# A minibinder against bacterial tRNA-(guanine-N1)-methyltransferase

The starting design is a helical minibinder of 64 residues: MTVEEFRKMPFFNKLIIMKELQRNDPDNFKELLDYQAHEWIREVDPTLELAYIKEIVRKMVSLL

Its target is a bacterial tRNA-(guanine-N1)-methyltransferase, or possibly one domain of it: MSMILKTGQVTYNLGPLARLPHGEGRTFQIGTHSIAVFRTRNDELYATQAACPHKGGPLADGLVGDGKVVCPLHSYKFQLATGASIGNTCAALETYPITLSPDGDILLSLDA

Here is the predicted structure of the unmutated complex.
Amino acid sequence: MSMILKTGQVTYNLGPLARLPHGEGRTFQIGTHSIAVFRTRNDELYATQAACPHKGGPLADGLVGDGKVVCPLHSYKFQLATGASIGNTCAALETYPITLSPDGDILLSLDA
Amino acid sequence: MTVEEFRKMPFFNKLIIMKELQRNDPDNFKELLDYQAHEWIREVDPTLELAYIKEIVRKMVSLL
């Protein structure tokens, strides 16, 4: 994991995309941030807060499909791209910029 | 437990019951797991495979 301290955002290298299975999420602890990173079946990457805003369900263990994640505890649904809740008044997820390095590593950006 | 009874439960209660059935009545567990997986194919993403959804539901049950 690498850190860039030259801006208001810090970029972290989370390791190779190849280690994150399609259709799954994984939780990363980065300083005070707990981040869920999702690799969709279509090889899209998304990063959100790890804990469901309803009651803290671990979103990385949820069902991923059609650009959504379903929280594993109470089945609340959220759009991965925007964090918007679907079909309820639950608070939206925080989302974070995420991309690939040229070497195929996951790069996550967090505010400092 | 019947599918009709299960269908009416809040989702968290479904997980609790499935956790107990997984040990105490594996045939009923498999029946309800299959039902839940088909519900999510319809509700979330019709392109998902049953095996994938069932594995995710098993993971959700294991969180308890």
């Amino acid at each position: 994991m690498s850190m860039i301290l030259k801006t208001g955002q810090v970029t972290y290298n989370l390791g190779p995309l190849a280690r994150l299975p399609h259709g799954e999420g994984r939780t990363f602890q980065i300083g005070t941030h707990s981040i869920a990173v999702f690799r969709t079946r279509n090889d899209e990457l998304y990063a959100t807060q790890a804990a469901c805003p309803h009651k803290g369900g671990p979103l990385a263990d949820g069902l991923v499909g059609d650009g959504k994640v379903v929280c594993p505890l109470h089945s609340y649904k959220f759009q991965l791209a925007t964090g918007a809740s679907i079909g309820n008044t639950c608070a939206a997820l925080e989302t974070y910029p995420i991309t690939l390095s040229p070497d195929g590593d996951i790069l996550l950006s967090l505010d400092a | 437990m019947t599918v009709e009874e299960f269908r009416k439960m809040p989702f968290f209660n479904k997980l609790i019951i499935m956790k107990e059935l997984q040990r105490n009545d594996p045939d009923n567990f498999k029946e309800l797991l299959d039902y839940q997986a088909h519900e999510w194919i319809r509700e979330v993403d019709p392109t998902l495979e049953l095996a994938y959804i069932k594995e995710i539901v098993r993971k959700m049950v294991s969180l308890l």

All structures and changes in binding described here come from computation, not from measurement.

On the binder's helix 2, F11, F12 and L15 lie against the target stretch from L73 to S75. Binder W40 and V44 on helix 3, L48 in the following loop, and Y52, I53, I56 and M60 on helix 4 gather around target L63, which sits on a strand. Binder D45 meets target G65 and D66, while binder K59 and L63, near the end of helix 4, reach target D61. Both chains have a leucine at position 63, so the chain is always specified.

## Helix 3 and helix 4

Trial 1 is H38Q, and as a result of this substitution, predicted affinity holds. Position 38 is on helix 3, where neither histidine nor glutamine keeps a lasting contact with the target. Elsewhere, binder M60 stops touching target L63, at no evident cost. The starting design stays in place.

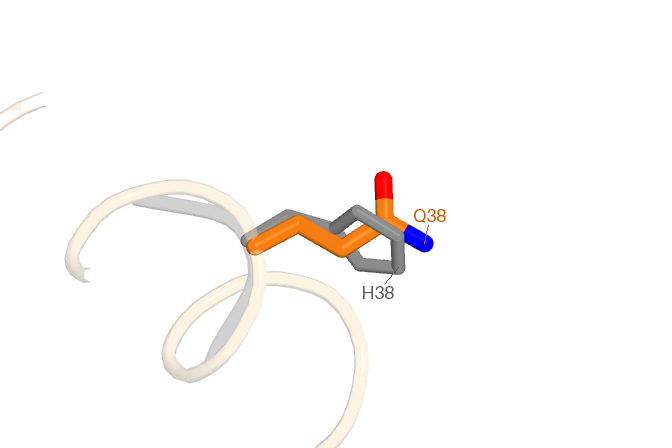
H38Q, with the old side chain in gray and the new one in orange; target residues, blue in the close-ups, are too distant to appear here. Each close-up shows one of several predicted models, with close polar atoms joined by dashes; the text goes by what most predictions agree on, which may be fewer bonds.

Here is what I56K does in trial 2: it sharply lowers predicted affinity. Binder I56 on helix 4 rests against target L63, and the lysine variant cannot be placed on the target with confidence. A likely reason is that a charged group now enters the nonpolar cluster around that leucine, where shedding its water is costly. I56 is kept.

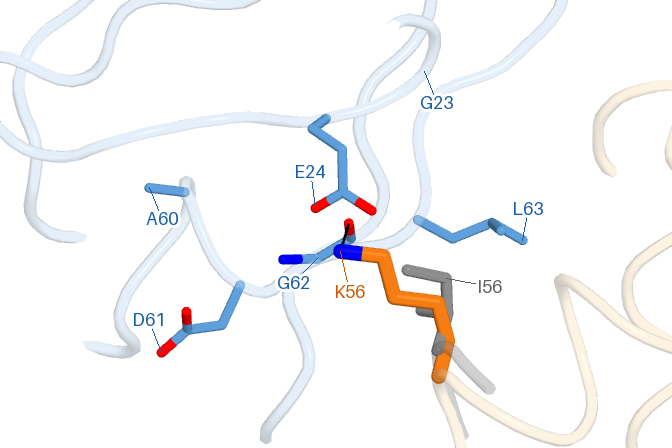
I56K with target G23, E24 and A60 through L63.

## Helix 2 and the target's L73 loop

Trial 3, F11L, is predicted to be strongly unfavorable against this target. The ring of binder F11 lies across target L73, H74 and S75, whereas the leucine variant has no reliable bound arrangement. Leucine is also hydrophobic, so the result suggests that the size or flat shape of the ring matters beyond its nonpolar character.

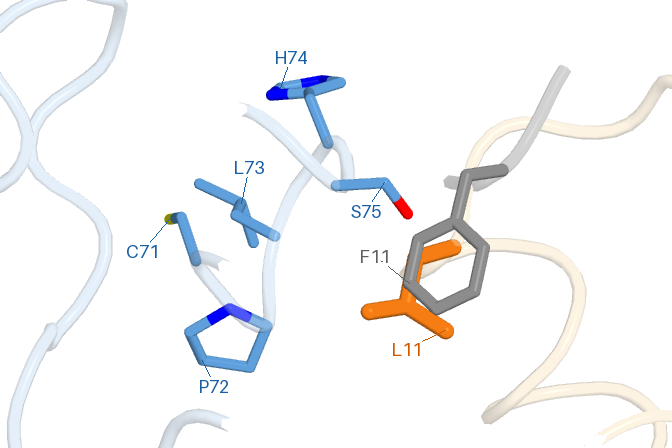
F11L beside the target stretch from C71 to S75.

For modelled binding, F11V in trial 4 is very harmful. The phenylalanine's contacts with target L73 through S75 again give way to an uncertain complex. Valine is shorter than leucine and branches next to the backbone, so it probably cannot cover the surface that the ring does. Neither substitution at F11 is carried forward.

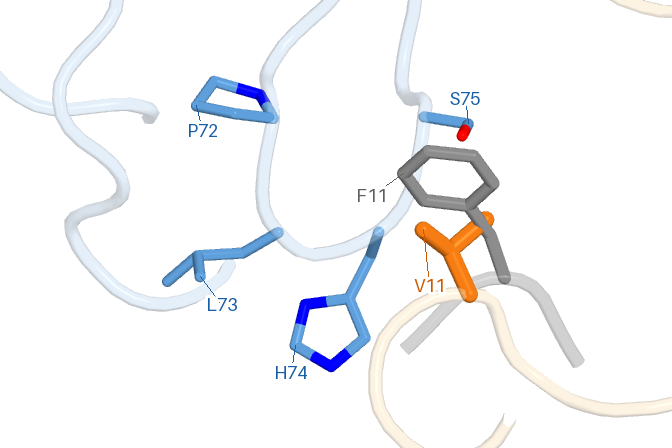
F11V with target P72, L73, H74 and S75.

## Around target L63 and its strand

As a result of D45Y in trial 5, predicted affinity falls steeply. Binder D45, in the loop after helix 3, fits against target G65 and D66 and hydrogen-bonds to the D66 backbone. With tyrosine, the binder has no dependable placement. A small carboxylate seems suited to this close approach to the target's main chain, which a bulky ring would struggle to reproduce. D45 stays.

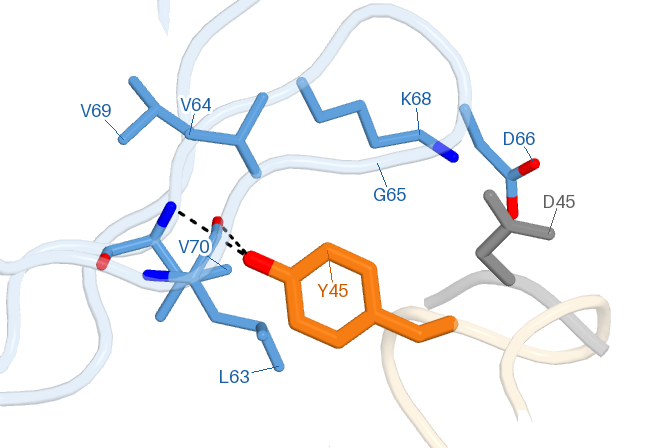
D45Y with target L63 through D66 and K68 through V70.

Trial 6 makes I53V, which greatly raises predicted affinity. Both isoleucine and valine at this helix 4 position touch target L63, so the contacts do not explain the gain. One possibility is that a side chain shorter by one carbon lets the surrounding cluster settle more comfortably. The I53V variant becomes the best design so far.

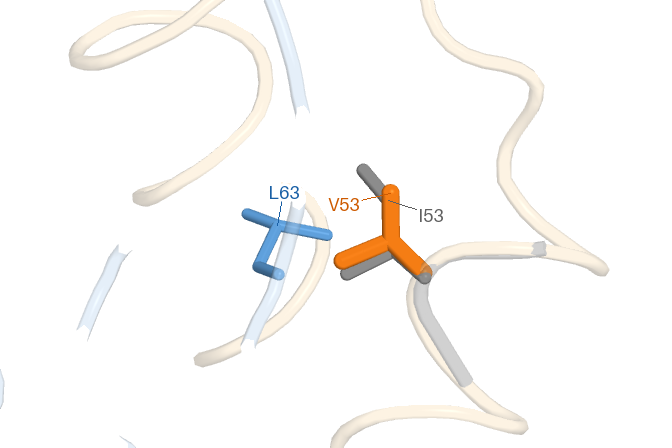
I53V next to target L63.

In trial 7, the prediction for L48D/M60I is strongly unfavorable. Beforehand, binder L48 in the loop touches target L63, and binder M60 on helix 4 spans target G62, L63 and P72. Afterward, the complex is too uncertain to assign contacts. A charge beside the nonpolar cluster and a shorter, branched side chain at position 60 could each hurt, and this trial cannot separate them. The pair is dropped.

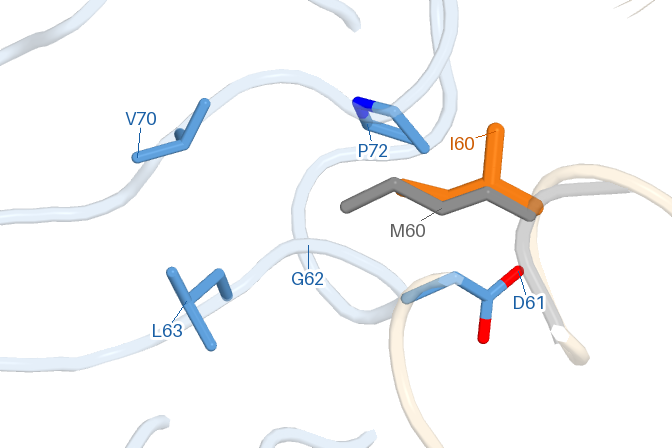
M60I, with the variant laid onto the earlier design's pose, among target D61, G62, L63, V70 and P72.

For binding to the target, W40F in trial 8 is computed to be beneficial. Phenylalanine on helix 3 lies against target L63 and V70, just as tryptophan does. The smaller ring, which lacks the polar indole NH, may fit these aliphatic side chains better, though the unchanged contacts leave the reason open. W40F joins I53V in the best design so far.

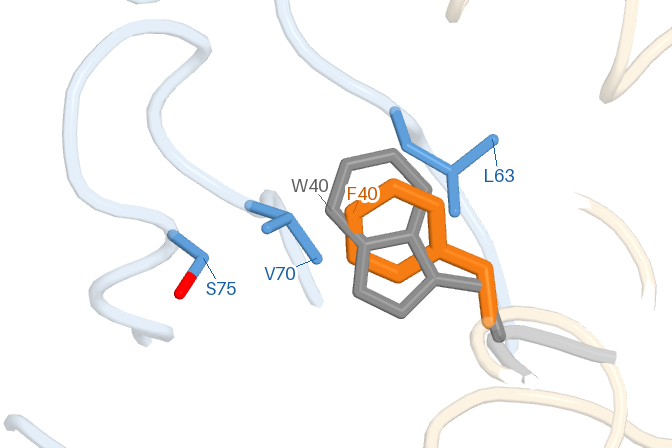
W40F with target L63, V70 and S75.

With Y52N in trial 9, predicted affinity holds. Binder Y52 on helix 4 hydrogen-bonds to the backbone of target G23 and V64 and leans on target G23 and L63. Asparagine keeps none of these contacts. The tyrosine's hydrogen bonds may do little more than repay the bonds to water that they replace. With no clear gain, Y52 is retained.

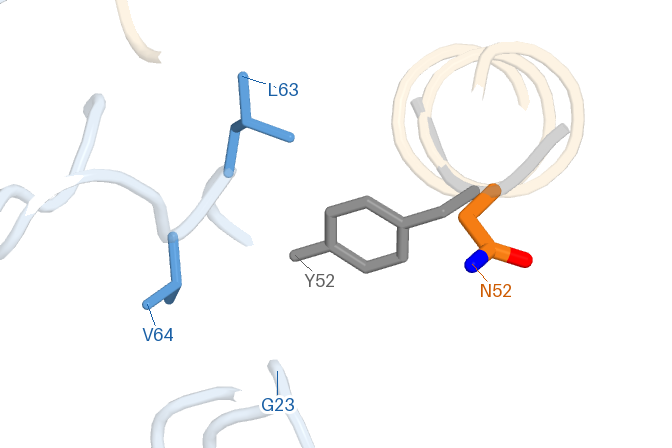
Y52N near target G23, L63 and V64.

Here is what M60I does alone in trial 10: it lowers predicted affinity. In the best design so far, binder M60 touches target G62 and P72, while isoleucine reaches only P72. Packing is also lost between binder Y52 and target L63, binder K59 and target D61, and binder L63 and target L73. The long, flexible methionine may help seat helix 4 as a whole, and it is kept. The milder loss than in trial 7 suggests that L48D adds harm there, although the two backgrounds differ at position 40.

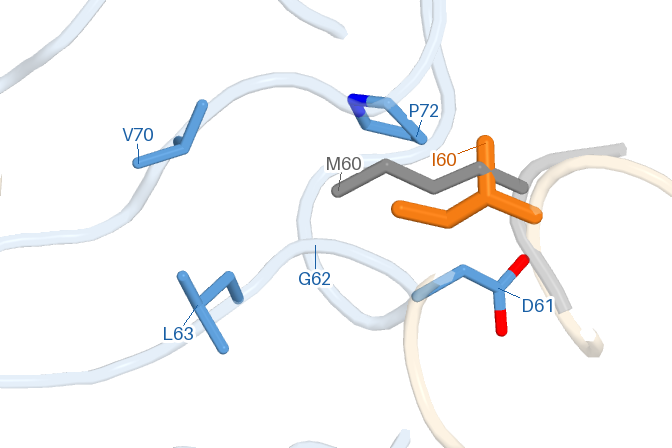
M60I with target D61, G62, L63, V70 and P72.

## The target's H74, G23 and R41

Trial 11 combines F12Q/Y52S, and the predicted effect is unfavorable. Binder F12 on helix 2 covers target L73 and H74. Glutamine stays against H74 and gains a hydrogen bond to it, but lets go of L73, as do binder L15 and L63. Serine at position 52 makes no lasting contact. The new hydrogen bond apparently does not make up for what is lost, and the pair is not adopted.

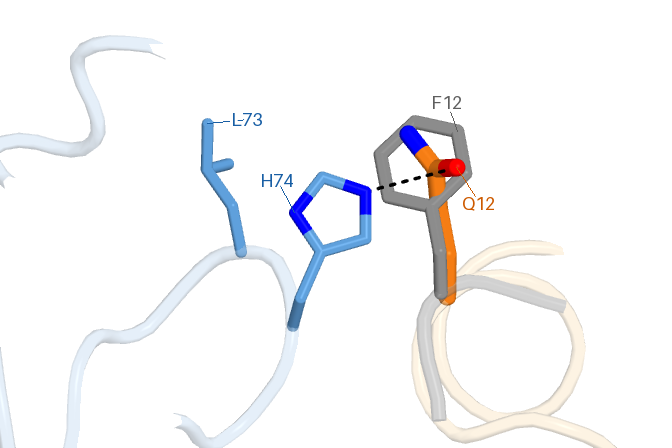
F12Q beside target L73 and H74.

For modelled binding, Y52S alone in trial 12 is inconsequential. Like asparagine, serine gives up the tyrosine's contacts with target G23, L63 and V64 without an evident penalty. This points to F12Q as the main source of the loss in trial 11, probably because it uncovers the nonpolar side chain of target L73. The best design so far still carries Y52.

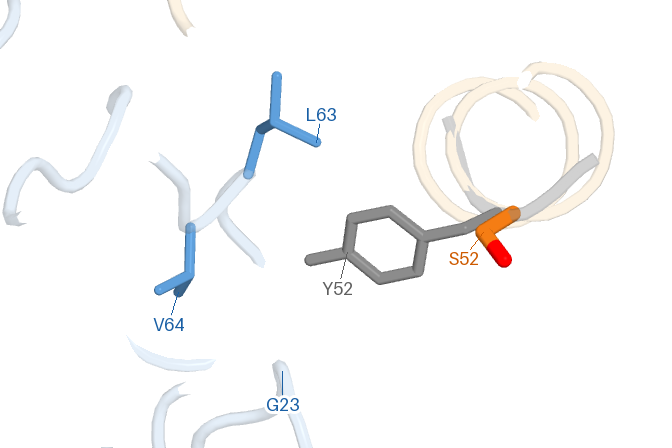
Y52S with target G23, L63 and V64.

After T47D in trial 13, expected affinity stays about the same. Binder T47, in the loop between helices 3 and 4, hydrogen-bonds to target R41 through both its backbone and its side chain. Aspartate only grazes that arginine. Attraction between the opposite charges may offset the lost bonds, or those bonds may simply be worth little. T47 remains.

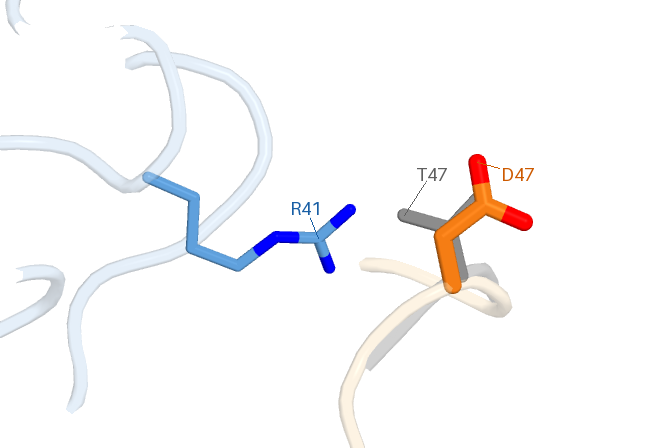
T47D next to target R41.

## The end of helix 3 and target G65

Trial 14 makes V44M, which lowers predicted affinity. Binder V44 on helix 3 nestles against target L63, G65 and V70, and its backbone hydrogen-bonds to target K68. Methionine keeps that bond and the G65 and V70 contacts, but leaves target L63 and extends along K68 and K77. Compact packing on the leucine seems more useful than contact with flexible lysines, and V44 is kept.

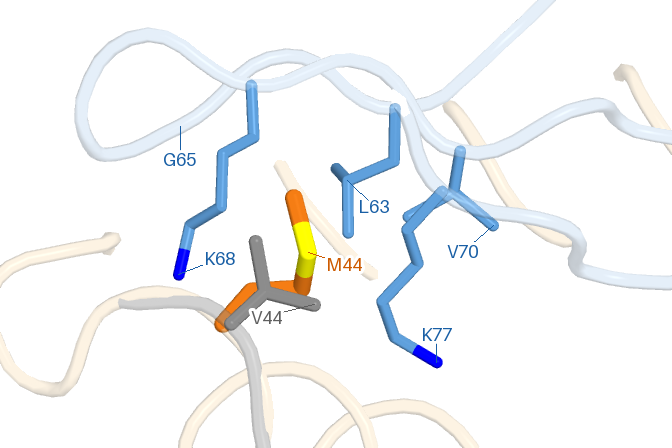
V44M among target L63, G65, K68, V70 and K77.

D45L, in trial 15, is predicted to be strongly unfavorable. In the best design so far, binder D45 forms a salt bridge with target R41, besides fitting against G65 and D66 and bonding to the D66 backbone. The leucine variant yields no trustworthy complex and is discarded. Leucine is much nearer to aspartate in shape than tyrosine is, so the two results together suggest that the carboxylate itself matters.

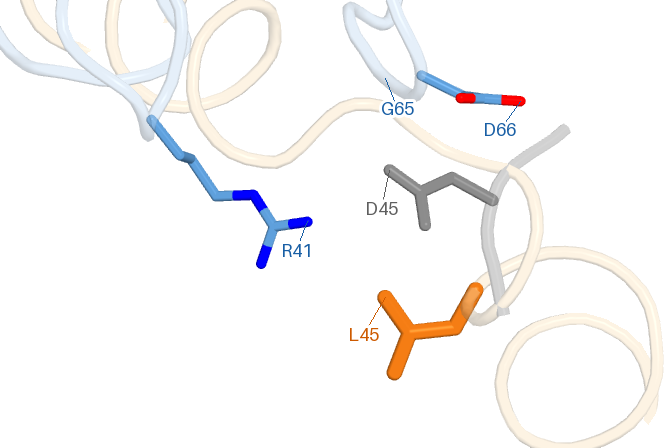
D45L, laid onto the earlier design's pose, with target R41, G65 and D66.

## Helices 4 and 2 along the target's loops

For computed binding, the binder substitution L63V in trial 16 is harmful. Near the end of helix 4, this leucine stretches across target P58, D61, P72 and L73. Valine keeps P58 and D61 but loses P72 and L73, presumably because it is too short to bridge the two stretches of the target. The leucine stays.

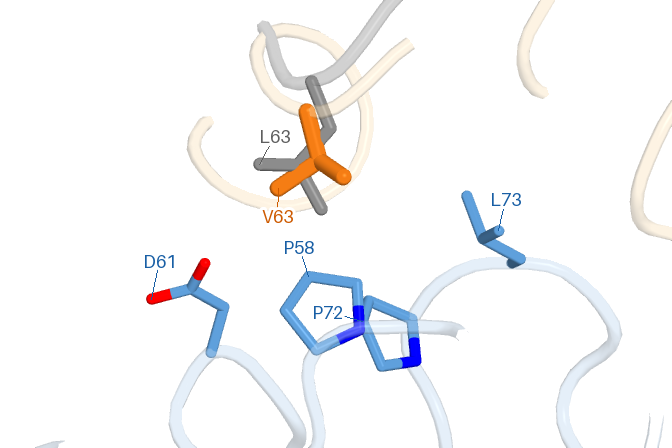
Binder L63V with target P58, D61, P72 and L73.

As a result of F11P in trial 17, predicted affinity decreases. Proline on helix 2 still touches target H74 and S75 but loses the phenylalanine's contact with L73, and binder F40 comes away from target V70. This again fits a preference for a broad ring, and F11 is retained. The contacts do not explain why proline costs less than leucine or valine, which are tried on the starting design.

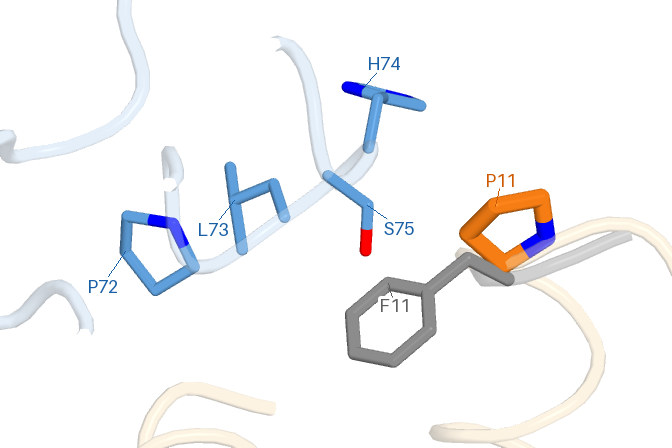
F11P beside target P72 through S75.

Here is what K59Y/L63D does to the binder in trial 18: it greatly lowers predicted affinity. Before the change, binder K59 on helix 4 lies against target D61, and binder L63 bridges target P58, D61, P72 and L73. After it, no bound arrangement is credible. Removing a positive charge and adding a negative one near target D61 could be repulsive, and aspartate is a poor partner for prolines and leucine. Neither substitution is tested alone, and both are dropped.

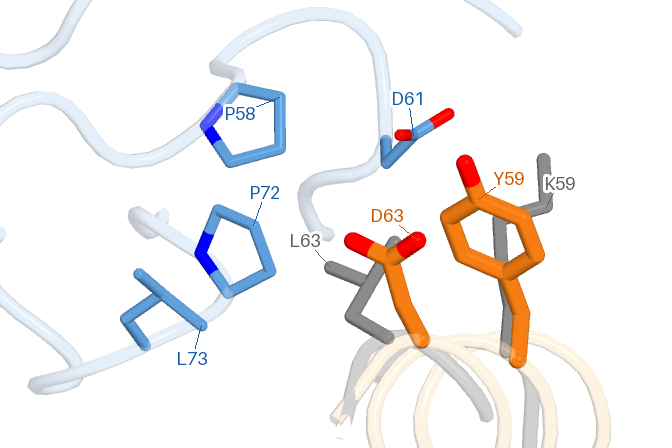
Binder K59Y/L63D, laid onto the earlier design's pose, with target P58, D61, P72 and L73.

In trial 19, the prediction for E55R/L64V is favorable. Binder E55 on helix 4 has no lasting target contact, whereas arginine forms a salt bridge with target E24. At the binder's C-terminus, leucine and valine alike only brush target L73. The charge reversal is therefore the more plausible source of the gain, but no variant isolates it. Both substitutions are carried forward.

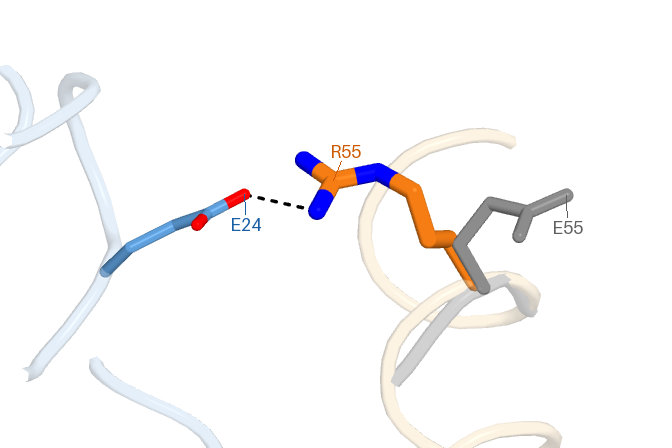
E55R next to target E24.

## The whole interface

The best design overall carries W40F/I53V/E55R/L64V and is predicted to bind far better than the start, with a confidently modelled interface. Its sequence is: MTVEEFRKMPFFNKLIIMKELQRNDPDNFKELLDYQAHEFIREVDPTLELAYVKRIVRKMVSLV

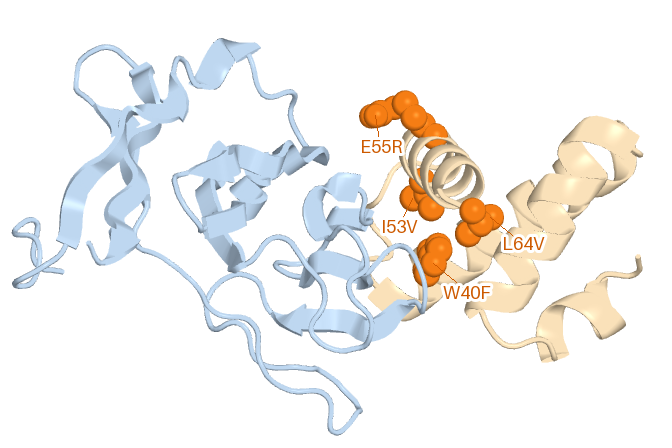
The whole final complex, with the target in pale blue, the binder in pale orange and the side chains that differ from the start as orange spheres.

The predictions favor a closely fitted nonpolar cluster around target L63 and V70, made of binder F40, V44, L48, V53, I56 and M60. Extra bulk is not rewarded in itself: phenylalanine outranks tryptophan at 40, and valine outranks methionine at 44 and isoleucine at 53. Along target P72 through S75, they favor coverage and reach, with aromatic rings at binder 11 and 12, methionine at 60 and leucine at 63.

Among the polar contacts, the predictions most clearly favor aspartate at binder 45, against target R41 and the D66 backbone. Arginine at binder 55, opposite target E24, is favored at least in company with V64. Binder positions 38, 47 and 52 tolerate the polar replacements tried, even where hydrogen bonds are lost.

The changes to avoid, as modelled, are new charges within the nonpolar patches, smaller nonaromatic side chains at binder 11 and 12, shorter ones at binder 60 and 63, and loss of the carboxylate at binder 45.